# Tuning a nanobody against a TetR/AcrR family regulator

The starting design is a 120-residue nanobody modelled against a mostly helical surface of its target, a TetR/AcrR family transcriptional regulator from Pseudomonadota.

Starting nanobody: QVQLVETGGGLVQAGGSLRLSCAASGNIFGNFLMGWFRQAPGKQRELVAAILLSGNAFYADSVKGRFTISRDNTKGSVYLQMNSLKPEDTAVYYCAAWSWGSPGDVKDYWGRGTQVTVSS

Target: MPMDQTNQPRKRPRQARSAATVANILEAAARILETTGPAGFTTNAVARVAGVSIGSLYQYFPTKEVITRELIARSNNELLVEIRKIASEGPPRNRLERILEAAVALQLRRPALARLLDQLEKQLPIVPDRDTNEALIAIITNCIQGAGFSCDPNVESLDVIAIVKSIVDAAGERDETDQLQLSIRVKRAVFGYLREPVSVQNNDWGRKQCAPLSGCHGLMTADGGGNVVAVG

A model of the two together, with the target as the first chain:
Amino acid sequence: MPMDQTNQPRKRPRQARSAATVANILEAAARILETTGPAGFTTNAVARVAGVSIGSLYQYFPTKEVITRELIARSNNELLVEIRKIASEGPPRNRLERILEAAVALQLRRPALARLLDQLEKQLPIVPDRDTNEALIAIITNCIQGAGFSCDPNVESLDVIAIVKSIVDAAGERDETDQLQLSIRVKRAVFGYLREPVSVQNNDWGRKQCAPLSGCHGLMTADGGGNVVAVG
Amino acid sequence: QVQLVETGGGLVQAGGSLRLSCAASGNIFGNFLMGWFRQAPGKQRELVAAILLSGNAFYADSVKGRFTISRDNTKGSVYLQMNSLKPEDTAVYYCAAWSWGSPGDVKDYWGRGTQVTVSS
């Protein structure tokens, strides 16, 4: 028997049907969340909409929290894929701005789903994904540097991520749908943070970084010795 | 075109360990499910292990407790740590990945396989 045009075996293993079942379950759960909110989000409802037995659903997803984590992982992965693409294309100085726009666009693609997943994520036990977090931090750090800023990537990159998440989540809670307006506010917050000069007159915050790297401003360098009075 | 490539197969004595690796080429980092299948001579291809984006994993009963599947979503890679190998684990091991296609459909990708031989 000839291979099909995708160079795949003509007779799929039984687990290929299992993959379609997993995909259908996840999409059923997403649609239930979008249409009925958390009140309608039960494993029985998901099984019914997906057209699978409750036993088949439990084989893959023992609890609705597992389904929720997978939907969150899907959403996070979609963002990471887009960010990696942006970080490999176009002028380096524009990459941070484009990433911020992508984060907003993804939030607003399915805004009811995104809002509910953000809310449900806050209720879940934290499960660190260190490899994904490190990849995101590295990309954001490179894009901040490409935009012309010299800063401590272990602090400023995390702050940028936190600023974006906080504004986007708050916008979701307000049911904002205007992509342009939200993008403007996110960009204002991030670039305002990165452009704000750090005083060097006394020890009041200890931070001397994240001014633009333009060099034409002279002595903007990473803070040298520790020893500045800590904030907080 | 997406291509899966398996590495890490070979010959090992019973009780030994091997680690299989599989990497996807191209732009498929968002595979919602990845896994390992095996086919022994004269037998049908069977699931060994599969893993979702979140890390939720499934195992065939015959390998539970001995094999561990993991994935690196940043590289689009999947791994199979095989401990306490037995002669009945001898097979060609295939990497597989599934990504979203049209609504209600999925795309699947398969590697060419890597031989694992466990001698007594």
């Amino acid at each position: 028997m000839p291979m099909d045009q995708t160079n795949q075996p003509r007779k799929r293993p039984r687990q290929a049907r299992s993959a379609a079942t997993v995909a259908n379950i996840l999409e059923a759960a997403a649609r239930i969340l979008e249409t009925t909110g958390p009140a309608g989000f039960t494993t029985n409802a998901v099984a019914r909409v997906a057209g699978v037995s409750i036993g088949s659903l439990y084989q893959y997803f023992p609890t609705k929290e597992v389904i929720t984590r997978e939907l969150i992982a899907r959403s996070n992965n979609e963002l990471l894929v887009e960010i990696r693409k942006i970080a490999s294309e176009g002028p380096p100085r524009n990459r941070l701005e484009r990433i911020l726009e992508a984060a907003v666009a993804l939030q607003l693609r399915r805004p009811a789903l995104a809002r509910l997943l953000d809310q449900l994520e806050k209720q879940l036990p934290i499960v660190p994904d260190r490899d994904t977090n490190e990849a995101l931090i590295a990309i954001i750090t490179n894009c901040i540097q490409g935009a012309g800023f010299s800063c401590d990537p272990n602090v400023e990159s995390l702050d940028v991520i936190a600023i974006v998440k906080s504004i986007v989540d708050a916008a979701g809670e307000r049911d904002e749908t205007d992509q342009l307006q939200l993008s403007i506010r996110v960009k204002r917050a991030v670039f305002g943070y990165l452009r704000e000069p750090v005083s060097v007159q006394n020890n009041d915050w200890g931070r001397k970084q994240c001014a633009p790297l333009s060099g034409c401003h002279g002595l903007m360098t990473a803070d040298g010795g520790g020893n500045v009075v800590a904030v907080g | 075109q997406v291509q899966l490539v398996e590495t890490g197969g070979g010959l090992v004595q019973a009780g030994g360990s091997l680690r299989l690796s599989c990497a996807a080429s191209g732009n498929i980092f968002g595979n919602f499910l990845m896994g390992w299948f095996r086919q022994a001579p004269g037998k049908q291809r069977e699931l060994v292990a599969a893993i979702l984006l979140s890390g939720n994993a499934f195992y065939a009963d015959s390998v539970k407790g001995r094999f561990t599947i993991s994935r690196d979503n940043t590289k689009g890679s999947v791994y199979l740590q095989m401990n306490s190998l037995k002669p009945e684990d001898t097979a060609v091991y295939y990497c597989a990945a599934w990504s979203w296609g049209s609504p209600g459909d999925v795309k699947d990708y398969w590697g060419r396989g890597t031989q694992v031989t466990v001698s007594s």

Residues are numbered sequentially along each chain, with no antibody scheme. The binder's CDR2 loop gathers around target Glu70, while Phe32 in CDR1 and Trp98 and Trp100 in CDR3 cover the target helix bearing Ala19, Val22 and Ala23. All structures and binding outcomes here are computed, and none has been tested experimentally.

## Trial 1

Can Ser54Lys be regarded as beneficial for binding? No, it is predicted to be highly detrimental. Ser54 hydrogen-bonds to target Glu70 through both backbone and side chain, whereas the lysine variant cannot be placed reliably. Despite its complementary charge, lysine is probably too long for this close fit.

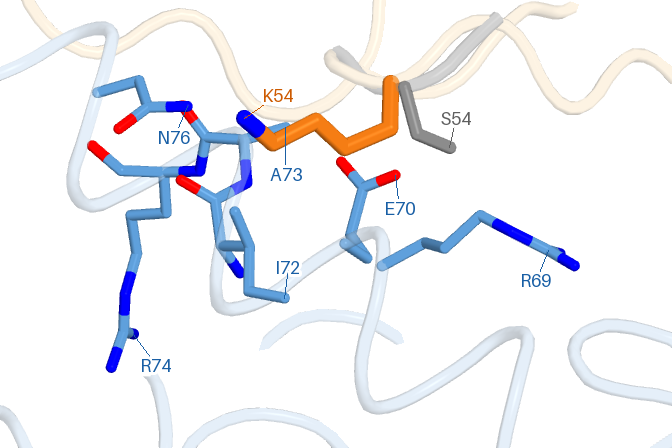
Ser54Lys overlaid on the earlier pose near target Arg69 and Glu70, with the old side chain gray, the new orange and target residues blue. The close-ups each come from a single predicted structure, whose polar contacts are dashed; the text goes by what most predictions agree on, which may be fewer bonds.

## Trial 2

How does Phe58Tyr affect affinity? Predicted affinity decreases. Phe58 rests against target Tyr60. Tyrosine keeps that contact, reaches target Gln59 and hydrogen-bonds to the Tyr60 backbone, while binder Thr74 meets target Thr132. These gains do not explain the decline.

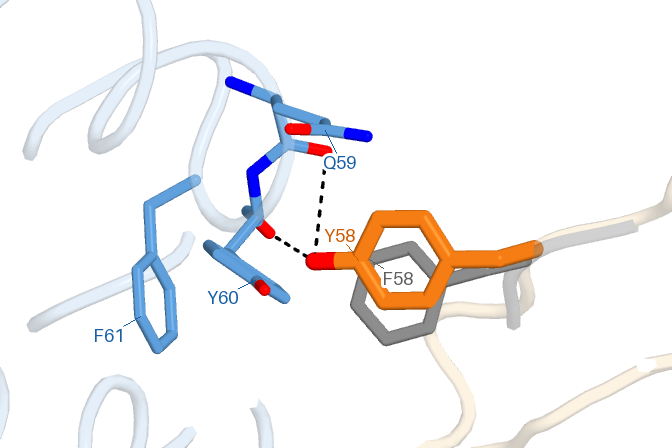
Phe58Tyr beside target Gln59 and Tyr60.

## Trial 3

Does Asn56His reduce affinity? No, it raises predicted affinity, and this variant becomes the current lead. Asparagine hydrogen-bonds to the backbone of target Tyr60 and touches Val66. Histidine gives up that bond but lies against both Pro62 and Val66, suggesting that a ring covers this nonpolar patch better.

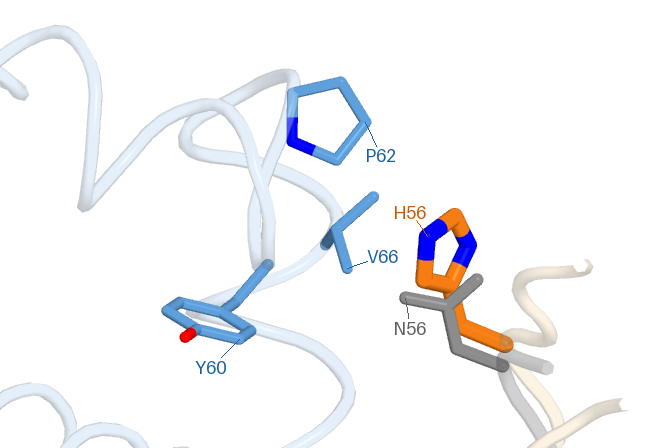
Asn56His with target Tyr60, Pro62 and Val66.

## Trial 4

Does Leu52Trp make binding tighter, looser or the same? Far looser, by prediction. Leucine nestles against target Phe61 and Glu70, and with tryptophan no dependable binding arrangement emerges. The site probably lacks room for a double ring.

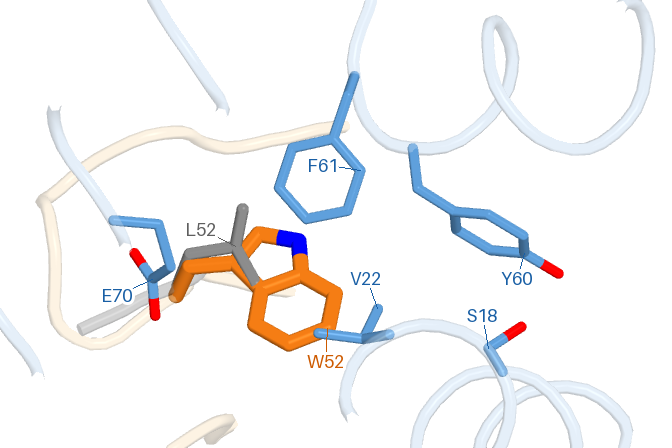
Leu52Trp overlaid on the earlier pose near target Phe61 and Glu70.

## Trial 5

Is Phe32Met beneficial? No, it is detrimental to modelled binding. Methionine retains phenylalanine's contacts with target Val22 and Ala23 and adds Ala19, but the nanobody shifts and its Leu33 leaves Ala19. A rigid ring may seat this loop better than a flexible chain.

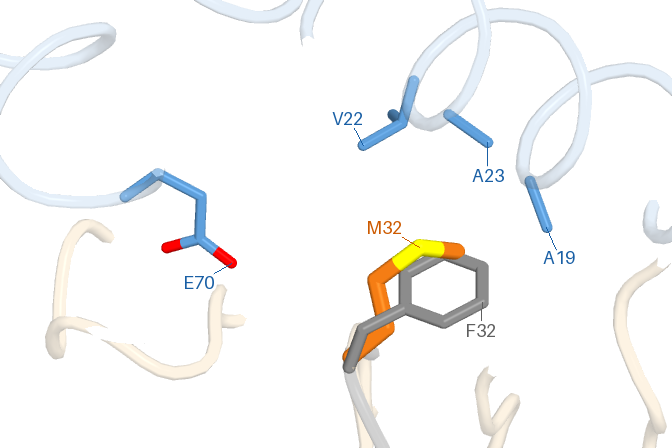
Phe32Met against target Ala19, Val22 and Ala23.

## Trial 6

What does Phe58His do to affinity? Computed affinity falls sharply. Where phenylalanine leans on target Tyr60, histidine only grazes Gln59 and Tyr60. Its smaller, more polar ring seems a poor substitute for that hydrophobic contact.

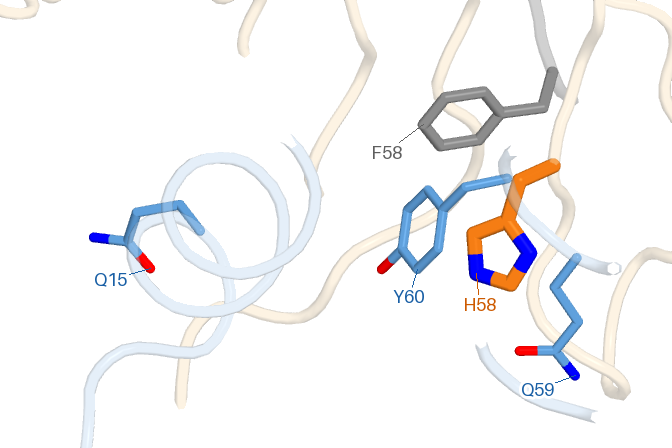
Phe58His near target Gln59 and Tyr60.

## Trial 7

Do Val106Ala and Asp108Phe together reduce affinity? Yes, they are predicted to reduce it. In the current lead, Val106 brushes target Ala19, Ala20 and Ala23, and Asp108 has no stable partner. Alanine brushes only Ala19, while phenylalanine meets target Pro13 and Gln15. The binder moves and its Leu33 loses Ala19, but neither change can be blamed alone.

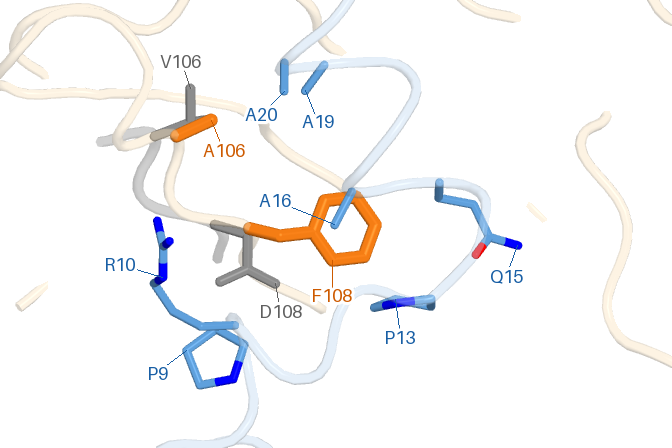
Val106Ala and Asp108Phe near target Pro13, Gln15 and Ala19.

## Trial 8

What is the verdict on Trp100Tyr: tighter, looser or the same? Tighter in the prediction, so it joins His56 in the current lead. By this stage tryptophan rests only on target Arg74, whereas tyrosine touches Ala23 too.

Binder Leu53 also gains target Arg74, binder Val106 gains target Ala20, and His56 hydrogen-bonds to the target's Tyr60 backbone, although binder Thr74 leaves target Asp131. The smaller ring may let neighboring loops settle closer.

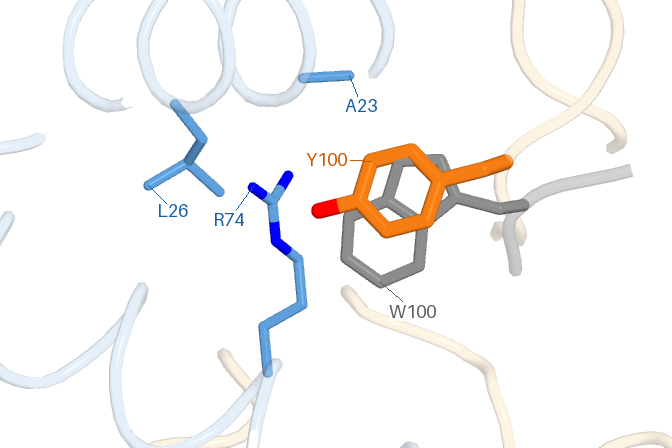
Trp100Tyr with target Ala23, Leu26 and Arg74.

## Trial 9

With His56 and Tyr100 present, can Phe58Tyr be considered beneficial? No, predicted binding is much weaker. Either ring touches target Tyr60, but with tyrosine the nanobody shifts, separating its Leu53 from target Arg74 and breaking the His56 hydrogen bond. All three trials at position 58 suggest a preference for a nonpolar ring.

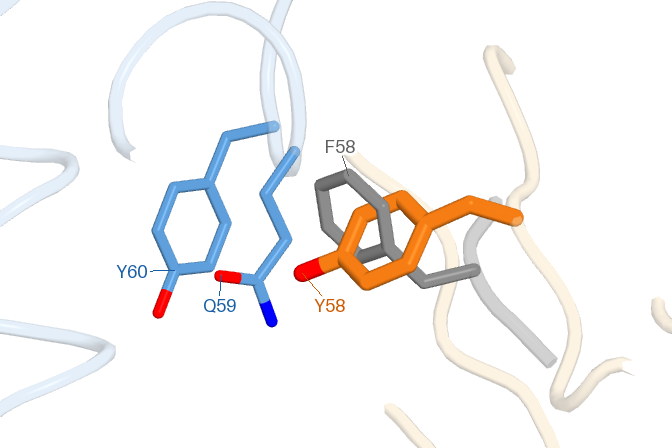
Phe58Tyr alongside target Gln59 and Tyr60.

## Trial 10

How do Phe29Lys and Asp105Tyr jointly affect affinity? Expected affinity drops steeply. The Phe29 backbone hydrogen-bonds to target Asn77, while lysine makes no lasting contact, and neither does either residue at 105. Binder His56 loses its hydrogen bond, though binder Trp110 gains target Gln15. A disturbed CDR1 is a plausible cause, but the changes are not tested separately.

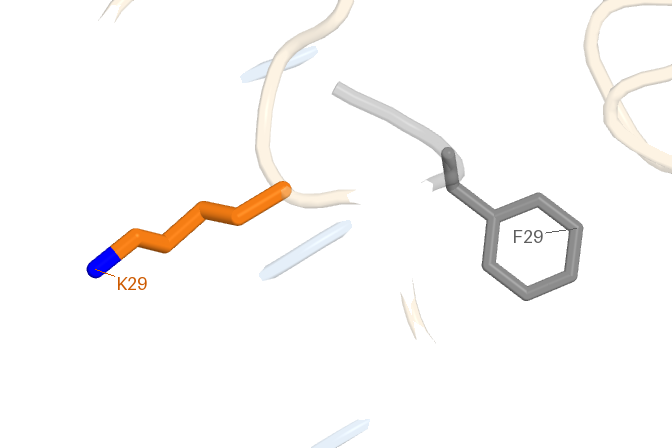
Phe29Lys, with the earlier binder overlaid on the new pose and no target residue close enough to draw.

## Trial 11

Do His56Asn and Trp98Phe together lower affinity? No, predicted affinity stays about level, and the pair is not kept. Asparagine preserves the bond to target Tyr60 and the contact with Val66 but loses Pro62. Phe98 covers target Ala19 as tryptophan does, and binder Tyr100 gains a hydrogen bond to target Arg74. Losses and gains may cancel.

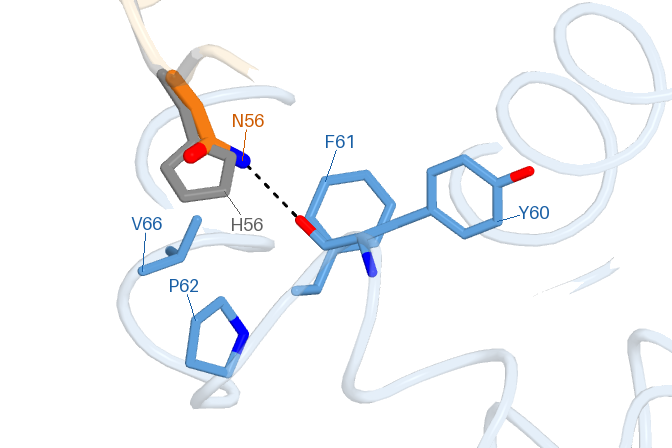
His56Asn beside target Tyr60, Pro62 and Val66.

## Trial 12

With Asn31Ile and Trp98Phe, is binding tighter, looser or the same? Modelled binding is tighter, and both changes enter the current lead. Neither residue at 31 consistently touches the target, while Phe98 adds target Ala16 to the Ala19 contact.

As the nanobody repositions, its Arg45, Phe58 and Thr74 gain target Gln15, Val22 and Asp131, respectively. Its Phe32, Leu53 and Thr74 lose target Val22, Arg74 and Ala135. The new seating may explain the improvement, which belongs to the pair.

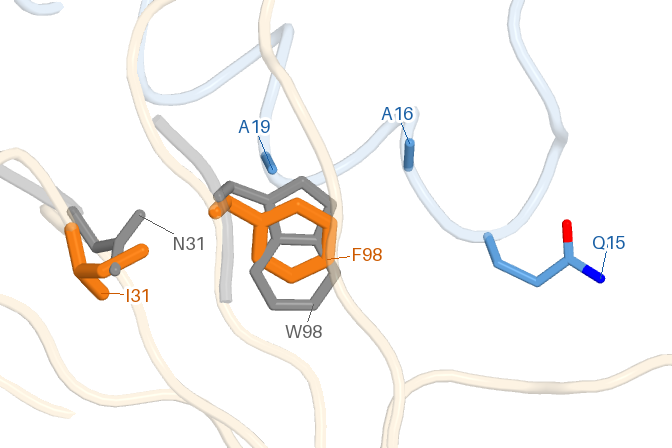
Trp98Phe and Asn31Ile, with target Gln15, Ala16 and Ala19.

## Trial 13

Do Phe32Ile and Leu53Phe benefit target engagement? No, the pair is predicted to be very harmful. Phe53 preserves leucine's backbone bond to target Glu70 and its contacts with Ala73 and Asn77. Ile32, however, loses phenylalanine's hold on target Ala23 and merely skims Glu70. The binder shifts, pulling its Phe58 off target Val22 and its Tyr100 off target Arg74. This fits a need for a ring at 32, though added bulk at 53 could contribute.

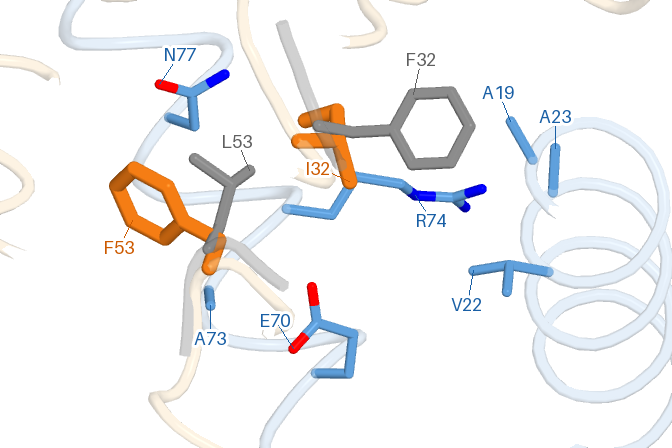
Phe32Ile and Leu53Phe near target Ala23, Glu70, Ala73 and Asn77.

## Trial 14

What effect does Asp105Gly have on affinity? None is discernible in the prediction, and the current lead stands. Asp105 now forms a salt bridge with target Arg12, which glycine removes. That pairing with a target loop apparently contributes little.

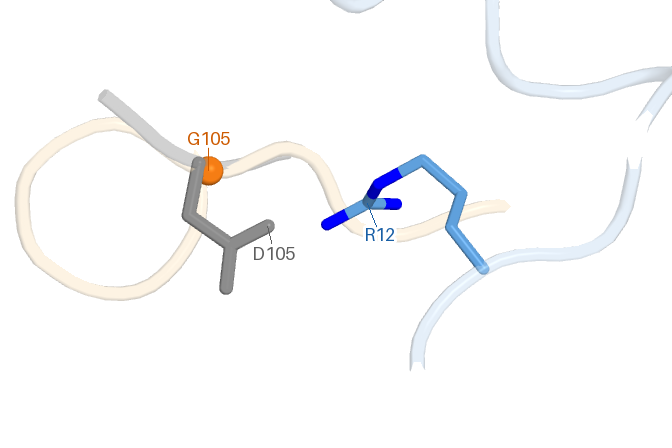
Asp105Gly near target Arg12.

## Trial 15

Does Val106Thr reduce affinity? No, computed affinity is essentially unchanged, and valine stays. Both side chains lie against target Ala19 and Ala20, although binder Phe58 loses target Val22 in the variant. Their similar branched shapes may matter more here than polarity.

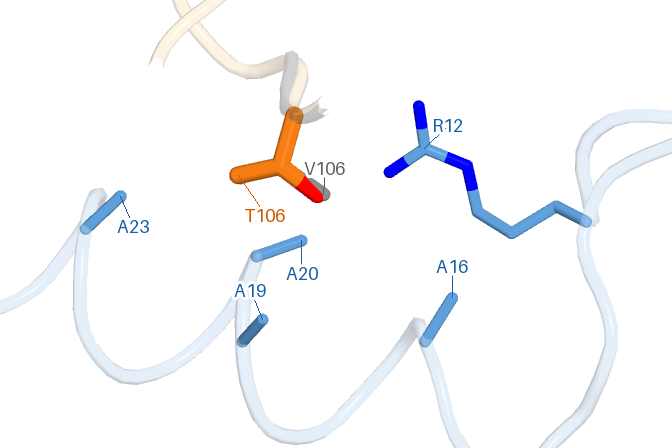
Val106Thr against target Ala19 and Ala20.

## What this target wants from a binder

The best design comes from trial 12 and carries Asn31Ile, Asn56His, Trp98Phe and Trp100Tyr. It is predicted to bind far better than the start, with a confidently modelled interface.

Final nanobody: QVQLVETGGGLVQAGGSLRLSCAASGNIFGIFLMGWFRQAPGKQRELVAAILLSGHAFYADSVKGRFTISRDNTKGSVYLQMNSLKPEDTAVYYCAAFSYGSPGDVKDYWGRGTQVTVSS

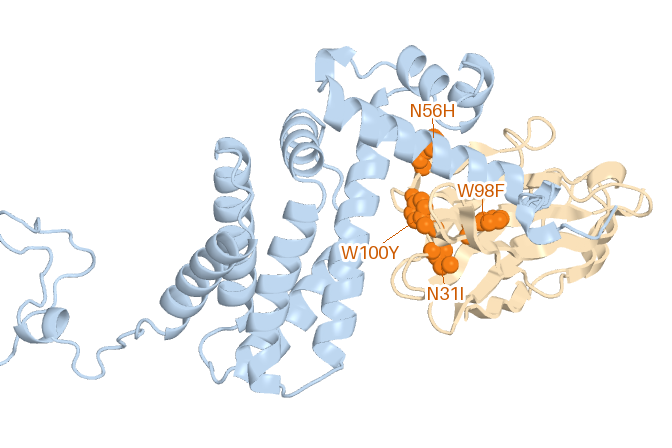
The final complex, with the target pale blue, the binder pale orange and side chains that differ from the start as orange spheres.

The predictions favor a closely fitted CDR2 around target Glu70, with leucine at 52, a backbone hydrogen bond from Leu53 and a small, hydrogen-bonding serine at 54. Nearby, they favor histidine at 56 against target Pro62 and Val66, and phenylalanine at 58 against target Tyr60 and Val22.

Along the target's alanine-rich helix, they favor single aromatic rings: binder Phe32 and Tyr100 on Ala23, and Phe98, adopted together with Ile31, on Ala16 and Ala19. Binder position 105 tolerates glycine, and 106 tolerates threonine.

They argue against long or bulky replacements at 52 and 54, polar rings at 58 and loss of the ring at 32, as well as the pairs Phe29Lys with Asp105Tyr and Val106Ala with Asp108Phe. Extra contacts at one position do not ensure better predicted binding, so each change is best judged by how the whole nanobody sits.